Designing a minibinder against an archaeal heavy-metal-associated domain

A glycine lies near the end of a helix in the target, a heavy-metal-associated domain-containing protein from Archaea. With no side chain, it leaves its backbone open to an approaching binder, and the surface around it offers both arginines and glutamates.

The target sequence is: MEHRLSITGMTCGGCSGRVTRVLESTTGVNSVVVELNPGSAVINTSDEVTTAQLIEVVEGTGFAVISQ

The starting minibinder, 94 residues long, is: PSKWDKLEEVAKKFVGPEMAKLMVDTMKEFLGEPPYSPEEKVAQMKVWGVNLVKIAKRNGVEVTDELIREAAEHFVEAFGVGDPEELFEAMKAA

The two are predicted to dock like this:
Amino acid sequence: MEHRLSITGMTCGGCSGRVTRVLESTTGVNSVVVELNPGSAVINTSDEVTTAQLIEVVEGTGFAVISQ
Amino acid sequence: PSKWDKLEEVAKKFVGPEMAKLMVDTMKEFLGEPPYSPEEKVAQMKVWGVNLVKIAKRNGVEVTDELIREAAEHFVEAFGVGDPEELFEAMKAA
């Protein structure tokens, strides 16, 4: 399953690295690509992982997610 | 218990234990990444505070002014920067 998130507040390289590491460590996440300006993530997961679960993970890492 | 343990315990009142640990662990990682200014730390702390409230409300947790104030005080204590009243207002507005 491919999930696409718009993420605000990622203003530094350390920020994107932290989001990437935490998402990659999340159960069922196969790959993560994080981009800056504008902030976004493309996340590939097993079928059981929901976009809502990924949004909460990103919010837990200290960023806001815009639009689902 | 450490200031981070206290913050984690307060966060558990808003979210589950796994999310509370995730949030606190990532806060520690952020603060270990030099060189953020005090202003940048406050801004980032506000995002975590707002997100704590958003996640709680989304999951049906009752978020009272007293709970937000308790969290704001522990956030500022843990981060070592900012003003609890300012953070309370940002979180209450979430």

All structures and outcomes here are computed, so statements about binding describe the predicted quality of an interface and rest on no experiment.

That glycine is Gly60, and the starting binder covers it and its surroundings with two helices. From helix 2, Leu22 and Met23 rest against it, while Glu29 and Glu33 form salt bridges with the target's Arg21 and Arg18, respectively. From helix 3, Gln44, Trp48 and Asn51 hydrogen-bond to the target backbone between Glu59 and Phe63, and Arg58 pairs with the target's Glu56 and Glu59. Every substitution below is in the binder. Each trial is made on, and compared with, the best design so far, called the template.

What happens when Met23Tyr puts an aromatic ring on helix 2? The substitution is predicted to impair binding, and it is dropped. Tyrosine lies against the target's Gly60 as methionine does, but the binder's Leu22 loses its contact with that glycine, and Thr26 of the binder loses its hydrogen bond to the glycine's backbone. The rigid ring probably keeps its neighbours from settling close.

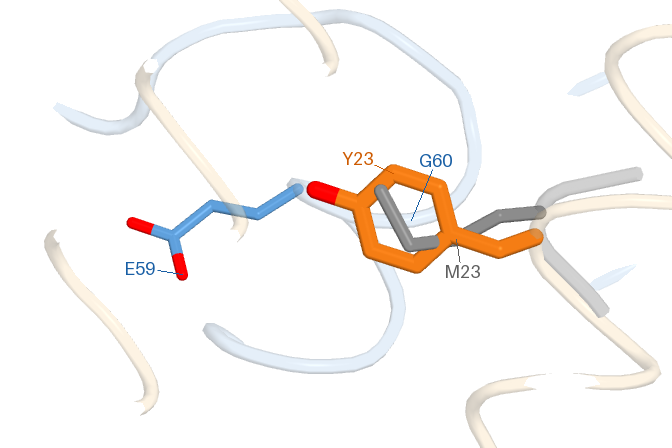
Met23Tyr is shown with the old side chain in gray, the new one in orange and the target's Glu59 and Gly60 in blue. In every panel, a dashed line is a polar contact in that particular model; the text counts only contacts that most of the models share.

How does Thr26Asn + Ile55Met fare? Predicted binding is improved, and the pair enters the template. Thr26 touches the target's Arg18 and Thr61 and bonds to the backbone of Gly60, whereas asparagine keeps the Thr61 contact and hydrogen-bonds to Arg18. The binder's Glu29 now also leans on that arginine. Methionine at 55 lies along the target's Glu56 and Glu59, as isoleucine does. The visible changes centre on Arg18, but either substitution could be responsible for the gain.

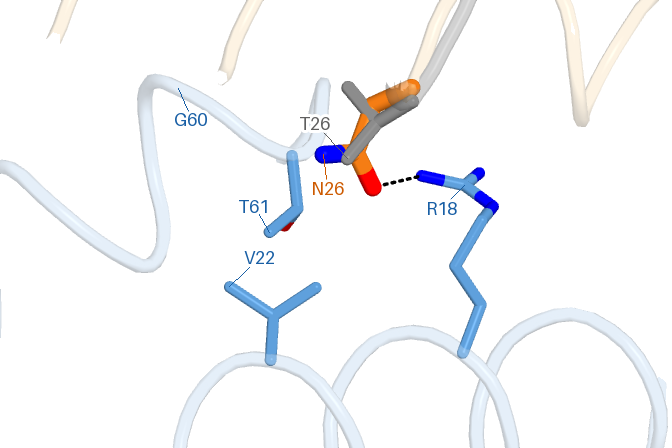
Thr26Asn appears with the target's Arg18, Val22, Gly60 and Thr61.

Does it matter if Asn51Gln lengthens an amide side chain by one carbon? The change is predicted to be highly damaging, so asparagine stays. Asn51 hydrogen-bonds to the backbone of the target's Glu59 and Phe63, while glutamine merely touches Glu59. Along helix 3, Val47 also parts from the target's Phe63, and Met55 and Arg58 from its Glu56. Backbone groups have little freedom to follow a partner, so the reach of the amide seems to matter as much as its chemistry.

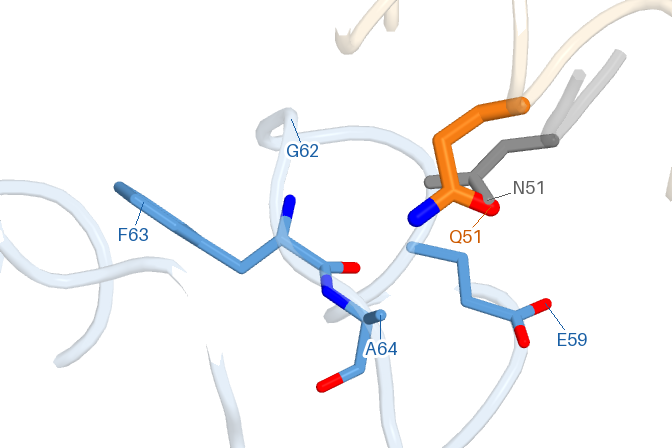
Asn51Gln is drawn beside the target's Glu59, Gly62, Phe63 and Ala64.

What about Glu29Trp + Trp48His, which adds one tryptophan and removes another? Predicted binding is sharply reduced, and neither is kept. Trp29 lies against the target's Arg18 and Arg21 but cannot replace glutamate's salt bridge to Arg21. His48 still touches the target's Gly62, yet lacks tryptophan's contact with Thr61 and its hydrogen bond to the Gly60 backbone. Both positions give up a polar interaction, and their shares of the loss cannot be separated.

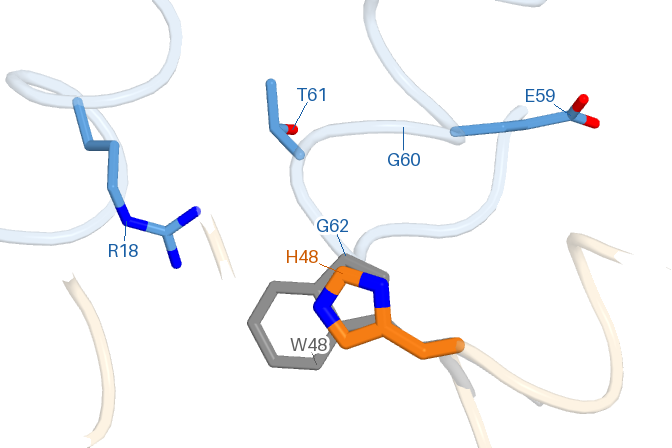
Trp48His is shown with the target's Arg18 and the stretch from Glu59 to Gly62.

What does Met19Asn do on its own? It is predicted to impair binding severely and is discarded. Met19 rests against the target's Glu56, whereas the variant cannot be placed on the target reliably, so its contacts are unknown. A short, polar side chain plausibly fails to replace methionine's long, nonpolar surface, either at the interface or within the binder's own fold.

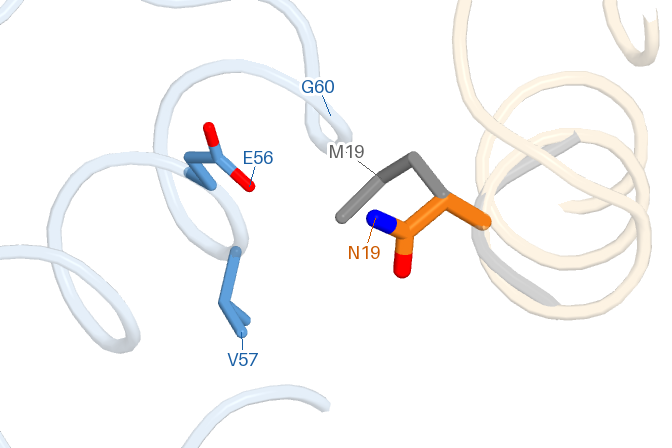
Met19Asn is laid onto the earlier design's pose, near the target's Glu56, Val57 and Gly60.

How does the interface respond to the charge reversal Glu29Arg? Predicted binding is greatly reduced, and the template keeps glutamate. The salt bridge with the target's Arg21 gives way to positive charges sitting close together. The binder also loses the hydrogen bond from Asn26 to the target's Arg18 and the salt bridge from Arg58 to its Glu56. Repulsion is the likely cause, and its effects appear to spread across the site.

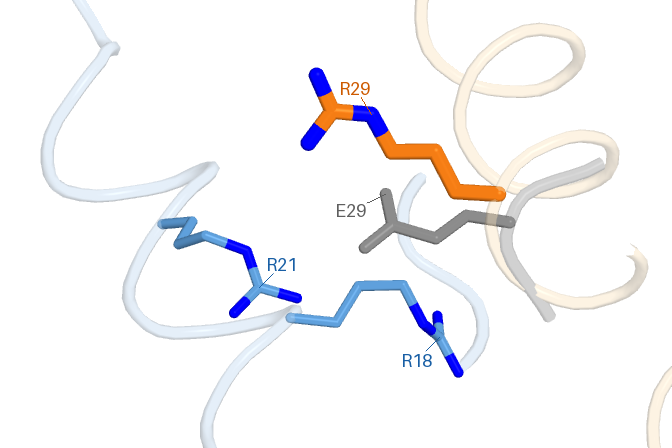
Glu29Arg is drawn with the target's Arg18 and Arg21.

What follows from changing helix 3 with Trp48His + Asn51Lys? The pair is predicted to be very damaging and is set aside. No dependable bound arrangement emerges. In the template, both positions hydrogen-bond to the target backbone, Trp48 at Gly60 and Asn51 at Glu59 and Phe63. A smaller ring and a long, charged chain probably cannot reproduce that geometry.

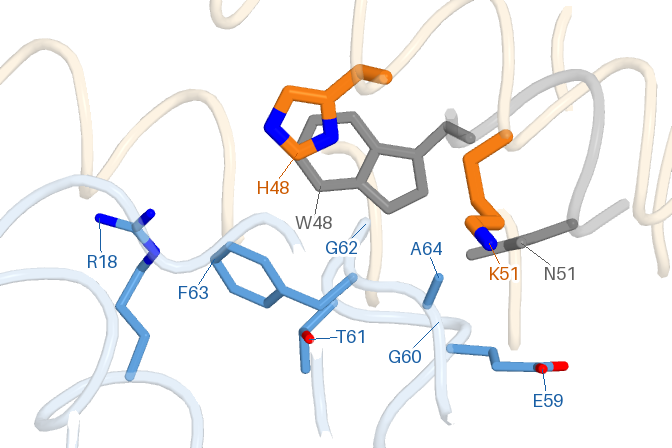
Trp48His + Asn51Lys appears with the target's Arg18 and residues Glu59 to Ala64.

And if Asn59His exchanges an amide for a ring? This is predicted to be advantageous, and His59 joins the template. Asparagine hydrogen-bonds to the target's Glu56; histidine preserves that bond and also rests against the glutamate. The gain likely comes from adding contact surface without sacrificing the polar interaction.

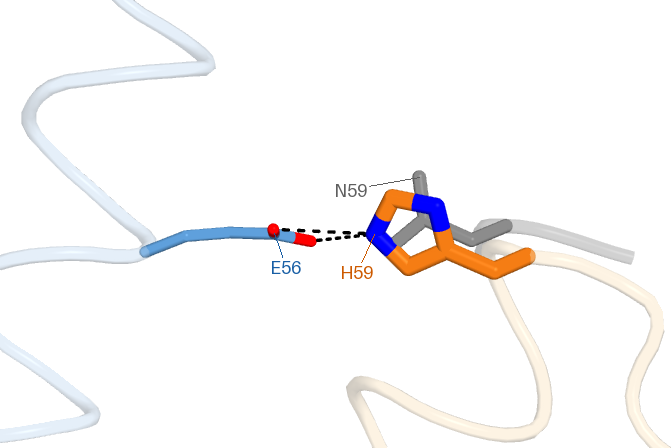
Asn59His is shown next to the target's Glu56.

Where does Leu22Met + His59Asn lead? Predicted binding is much reduced, so Leu22 and His59 remain. Methionine keeps leucine's contacts with the target's Val22 and Gly60 and reaches its Val57 as well, while the binder's Met55 picks up the target's Glu59. Asn59 still bonds to the target's Glu56 but loses the ring's packing. Undoing the previous gain may explain part of the result, and methionine's role is unresolved. Extra contacts evidently do not guarantee a better prediction.

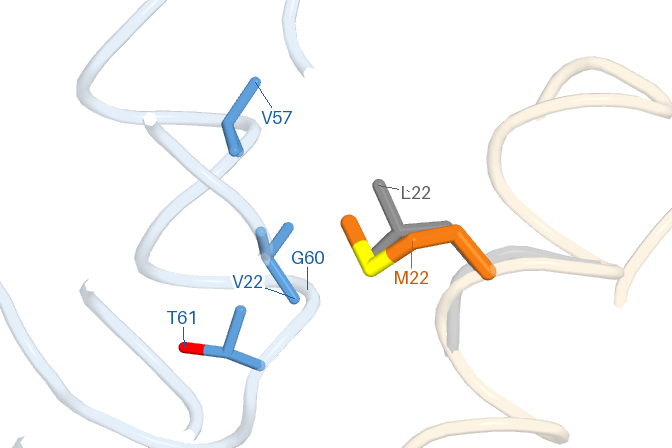
Leu22Met is drawn among the target's Val22, Val57, Gly60 and Thr61.

What comes of replacing aromatic residues with polar ones in Phe30Glu + Trp48Gln? The combination is predicted to impair binding heavily and is not adopted. Phe30 only grazes the target's Arg18, whereas Glu30 lies against it and forms a salt bridge. Gln48, however, just skims the target from Glu59 to Gly62, without tryptophan's backbone hydrogen bond or close fit. That loss probably outweighs whatever the new charge pair offers.

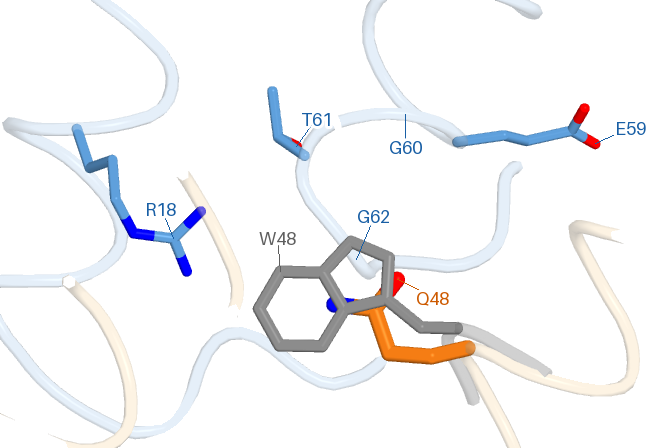
Trp48Gln appears with the target's Arg18, Glu59, Gly60, Thr61 and Gly62.

How does Phe30Gln + Glu33Thr compare? Predicted binding is essentially unchanged, and the template stands. Position 30 remains marginal, brushing the target's Arg18 and now its Phe63. Thr33 gives up the salt bridge to Arg18 and finds no lasting partner. Elsewhere, the binder's Trp48 trades its hydrogen bond to the target's Gly60 for packing, and the binder loses contact through Met19 and Leu22 while gaining it through Met55. The contacts do not show why this evens out, but the Glu33 salt bridge appears dispensable.

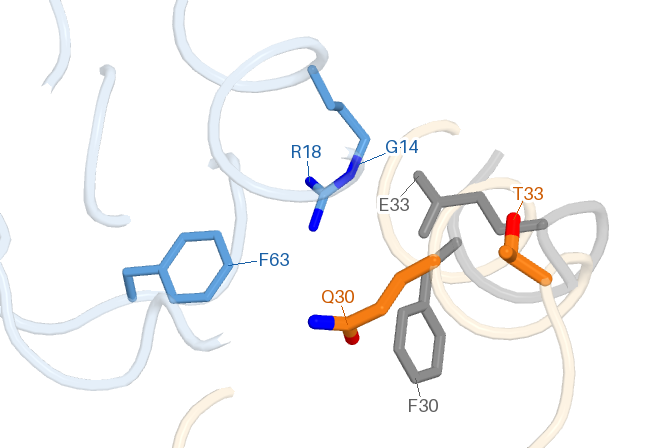
Phe30Gln + Glu33Thr is shown with the target's Gly14, Arg18 and Phe63.

What happens with Asn26Tyr + Asn51Lys? Predicted binding is drastically reduced, and both asparagines are retained. The variant has no trustworthy placement on the target. It removes the amide that bonds to the target's Arg18 along with the one that bonds to its Glu59 and Phe63 backbone. Lys51 also features in an earlier pair with this result, which casts suspicion on it without clearing the tyrosine.

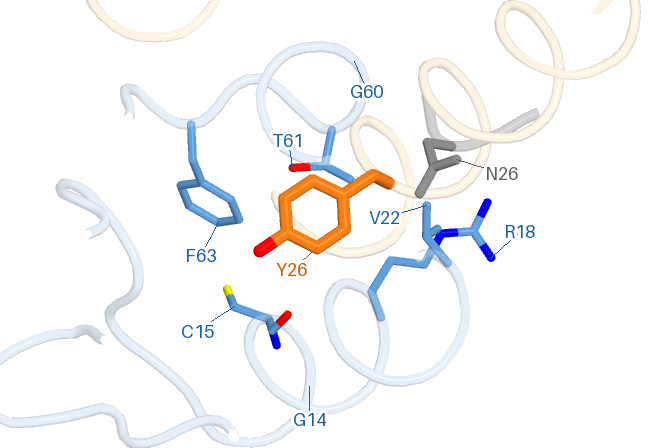
Asn26Tyr is drawn with the target's Gly14, Cys15, Arg18, Val22, Gly60, Thr61 and Phe63.

What is the effect of adding a negative charge to helix 3 with Ala43Glu? It is predicted to be tolerated, but brings no clear gain and is not carried forward. Neither alanine nor glutamate makes a persistent contact with the target, which probably explains the indifference.

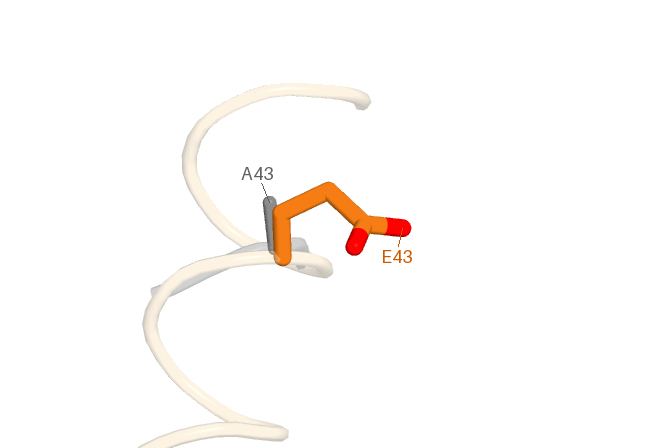
Ala43Glu is shown with no target residue near enough to draw.

How does Leu22Glu + Pro34Gly turn out? The pair is predicted to be severely damaging and is dropped. Leu22 sits against the target's Val22 and Gly60, whereas glutamate hardly reaches the valine. The binder's Asn26 also shifts its hydrogen bond from the target's Arg18 to the Gly60 backbone. A charged group probably suits this nonpolar patch poorly. Position 34, in a loop, has no lasting target contact either way, though glycine could contribute by loosening the loop.

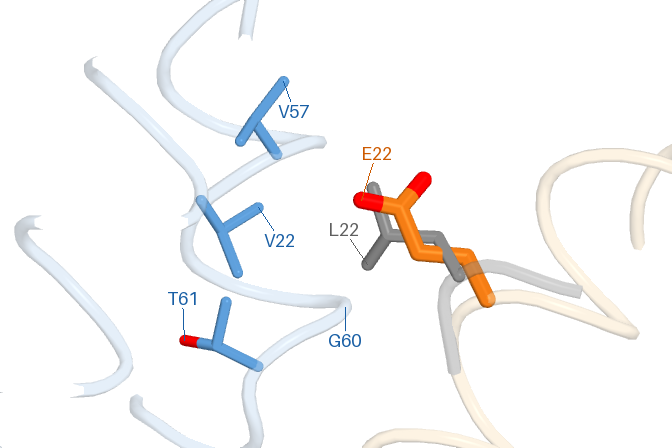
Leu22Glu appears with the target's Val22, Val57, Gly60 and Thr61.

What about Glu33Tyr + Pro34Gln, where helix 2 meets that loop? It is predicted to improve binding, and both substitutions enter the template. Position 33 gives up its salt bridge with the target's Arg18, and the tyrosine settles against the target's Gly14. Gln34, like proline, has no regular partner on the target. A ring covering an exposed glycine is a plausible source of the gain, but an effect of the altered loop cannot be excluded.

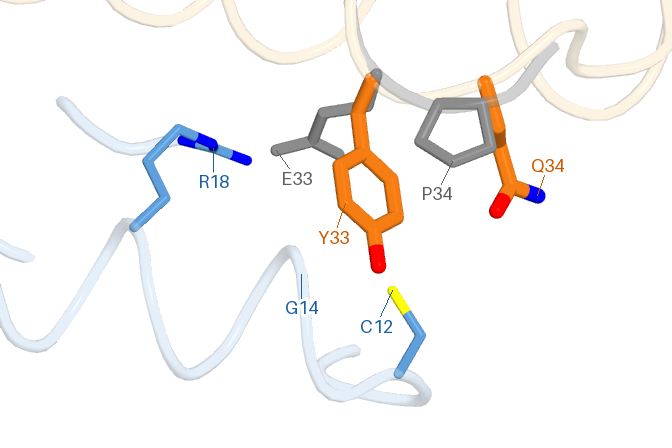
Glu33Tyr + Pro34Gln is shown with the target's Cys12, Gly14 and Arg18.

What results from Met23Asp + Val47Leu, one change on each helix? Predicted binding is greatly reduced, and neither is kept. In the template, Met23 covers the target's Gly60 and Val47 touches its Phe63, but the variant yields no reliable complex to compare. Aspartate may bury a charge without a partner, leucine may crowd the target's loop, or both may happen.

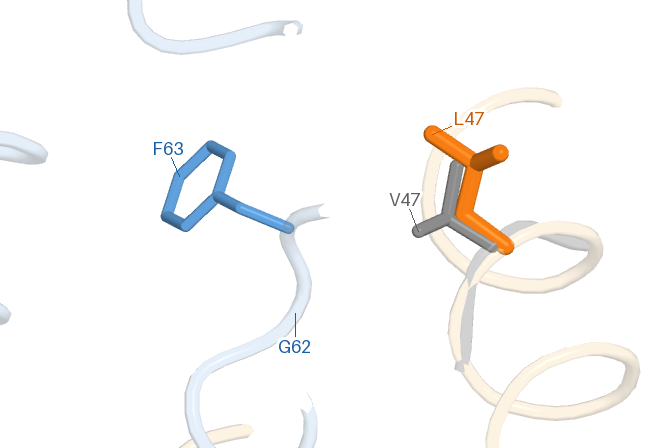
Val47Leu is laid onto the earlier design's pose, beside the target's Gly62 and Phe63.

How does Met19Gln + Trp48His fare? It is predicted to impair binding sharply, and the template is left as it is. The variant's position on the target is too uncertain to read contacts from. It replaces the methionine lying on the target's Glu56 and the tryptophan spanning its Gly60 to Gly62. The result agrees with earlier losses at both positions, though it cannot apportion the blame.

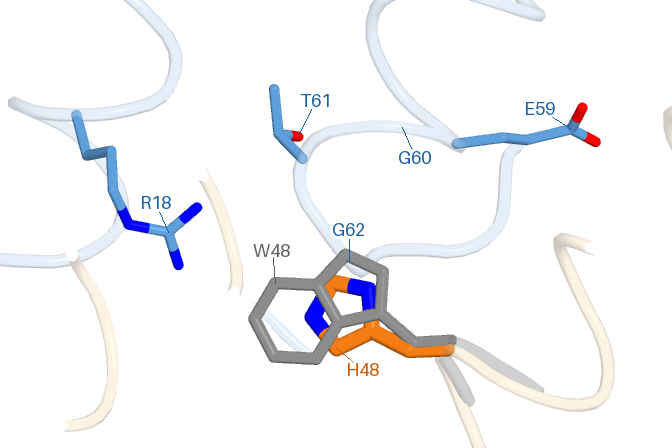
Trp48His is laid onto the earlier design's pose, with the target's Arg18 and Glu59 to Gly62.

And what of Met23Leu + Trp48Thr? Predicted binding is reduced, so the pair is set aside. Leu23 only brushes the target's Gly60, which methionine covers. Thr48 scarcely meets the target's Gly62 and lacks tryptophan's Thr61 contact and its bond to the Gly60 backbone. The binder's Leu22 gains a contact with Thr61, but the shorter side chains probably leave the centre of the interface underfilled.

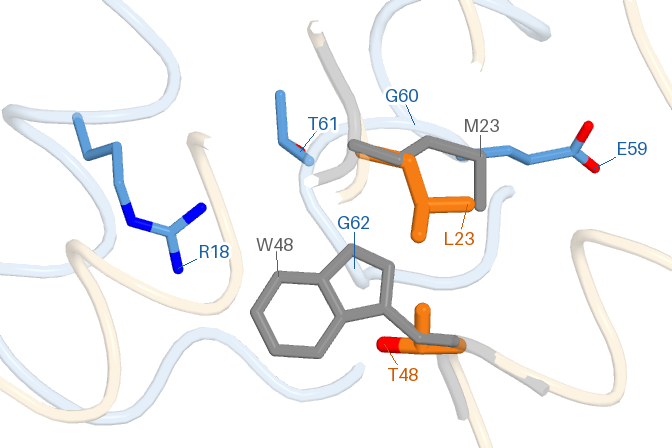
Met23Leu + Trp48Thr is drawn with the target's Arg18, Glu59, Gly60, Thr61 and Gly62.

What does Asn51Gln do on the present template? It is again predicted to be highly damaging, and asparagine stays. This time glutamine keeps the hydrogen bond to the backbone of the target's Phe63 and still touches Glu59, but it loses the bond to the Glu59 backbone. The binder's Val47 once more parts from Phe63. In both settings, the longer amide seems unable to bridge the two backbone sites.

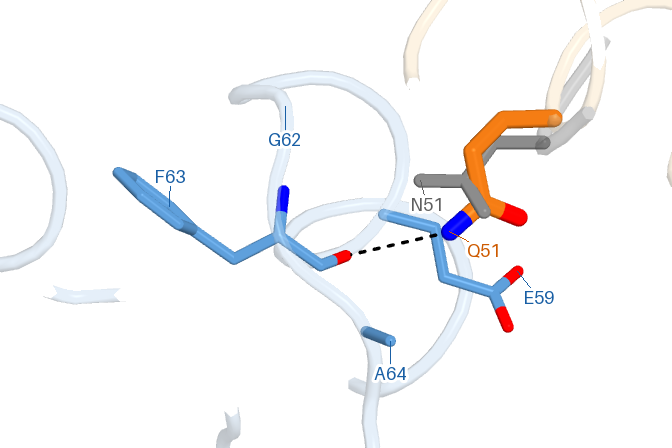
Asn51Gln appears with the target's Glu59, Gly62, Phe63 and Ala64.

The best design overall carries Thr26Asn + Glu33Tyr + Pro34Gln + Ile55Met + Asn59His. Its predicted binding is greatly improved over the start, and its interface is modelled with confidence.

Its sequence is: PSKWDKLEEVAKKFVGPEMAKLMVDNMKEFLGYQPYSPEEKVAQMKVWGVNLVKMAKRHGVEVTDELIREAAEHFVEAFGVGDPEELFEAMKAA

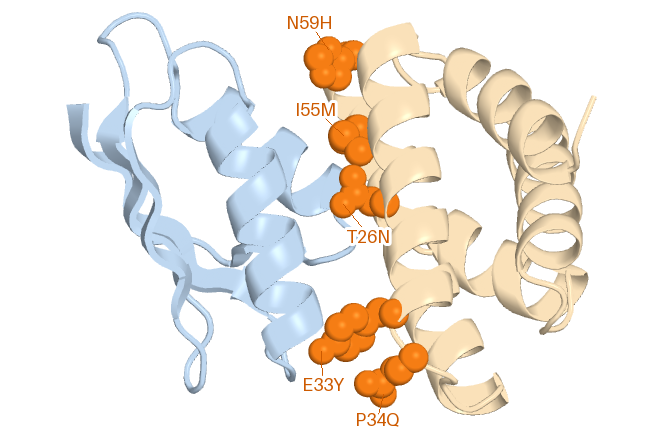
The whole final complex is shown with the target in pale blue, the binder in pale orange and the side chains that differ from the start as orange spheres.

The predictions favor a binder that fits closely over the target's backbone from Glu59 to Phe63. On helix 3, that means a large ring with a hydrogen-bond donor, Trp48, and a short amide, Asn51, supported by Gln44 bonding to the target's Gly62 and Val47 touching its Phe63. On helix 2, they favor the nonpolar Met19, Leu22 and Met23 over the target's Glu56, Val22 and Gly60.

Around that centre, the predictions favor complementary partners for the charged residues. The binder's Glu29 and Asn26 meet the target's Arg21 and Arg18, while its Arg58, His59 and Met55 gather at the target's Glu56, with Arg58 also reaching Glu59. At the edge, the binder's Tyr33 covers the target's Gly14. Of the retained substitutions, only His59 is predicted to help in isolation; the others come in pairs. The changes to avoid are a positive charge at binder position 29, a longer side chain at 51, a smaller one at 48, a bulky ring at 23, and polar or charged replacements at 19, 22 and 23, although several of these warnings rest on paired substitutions.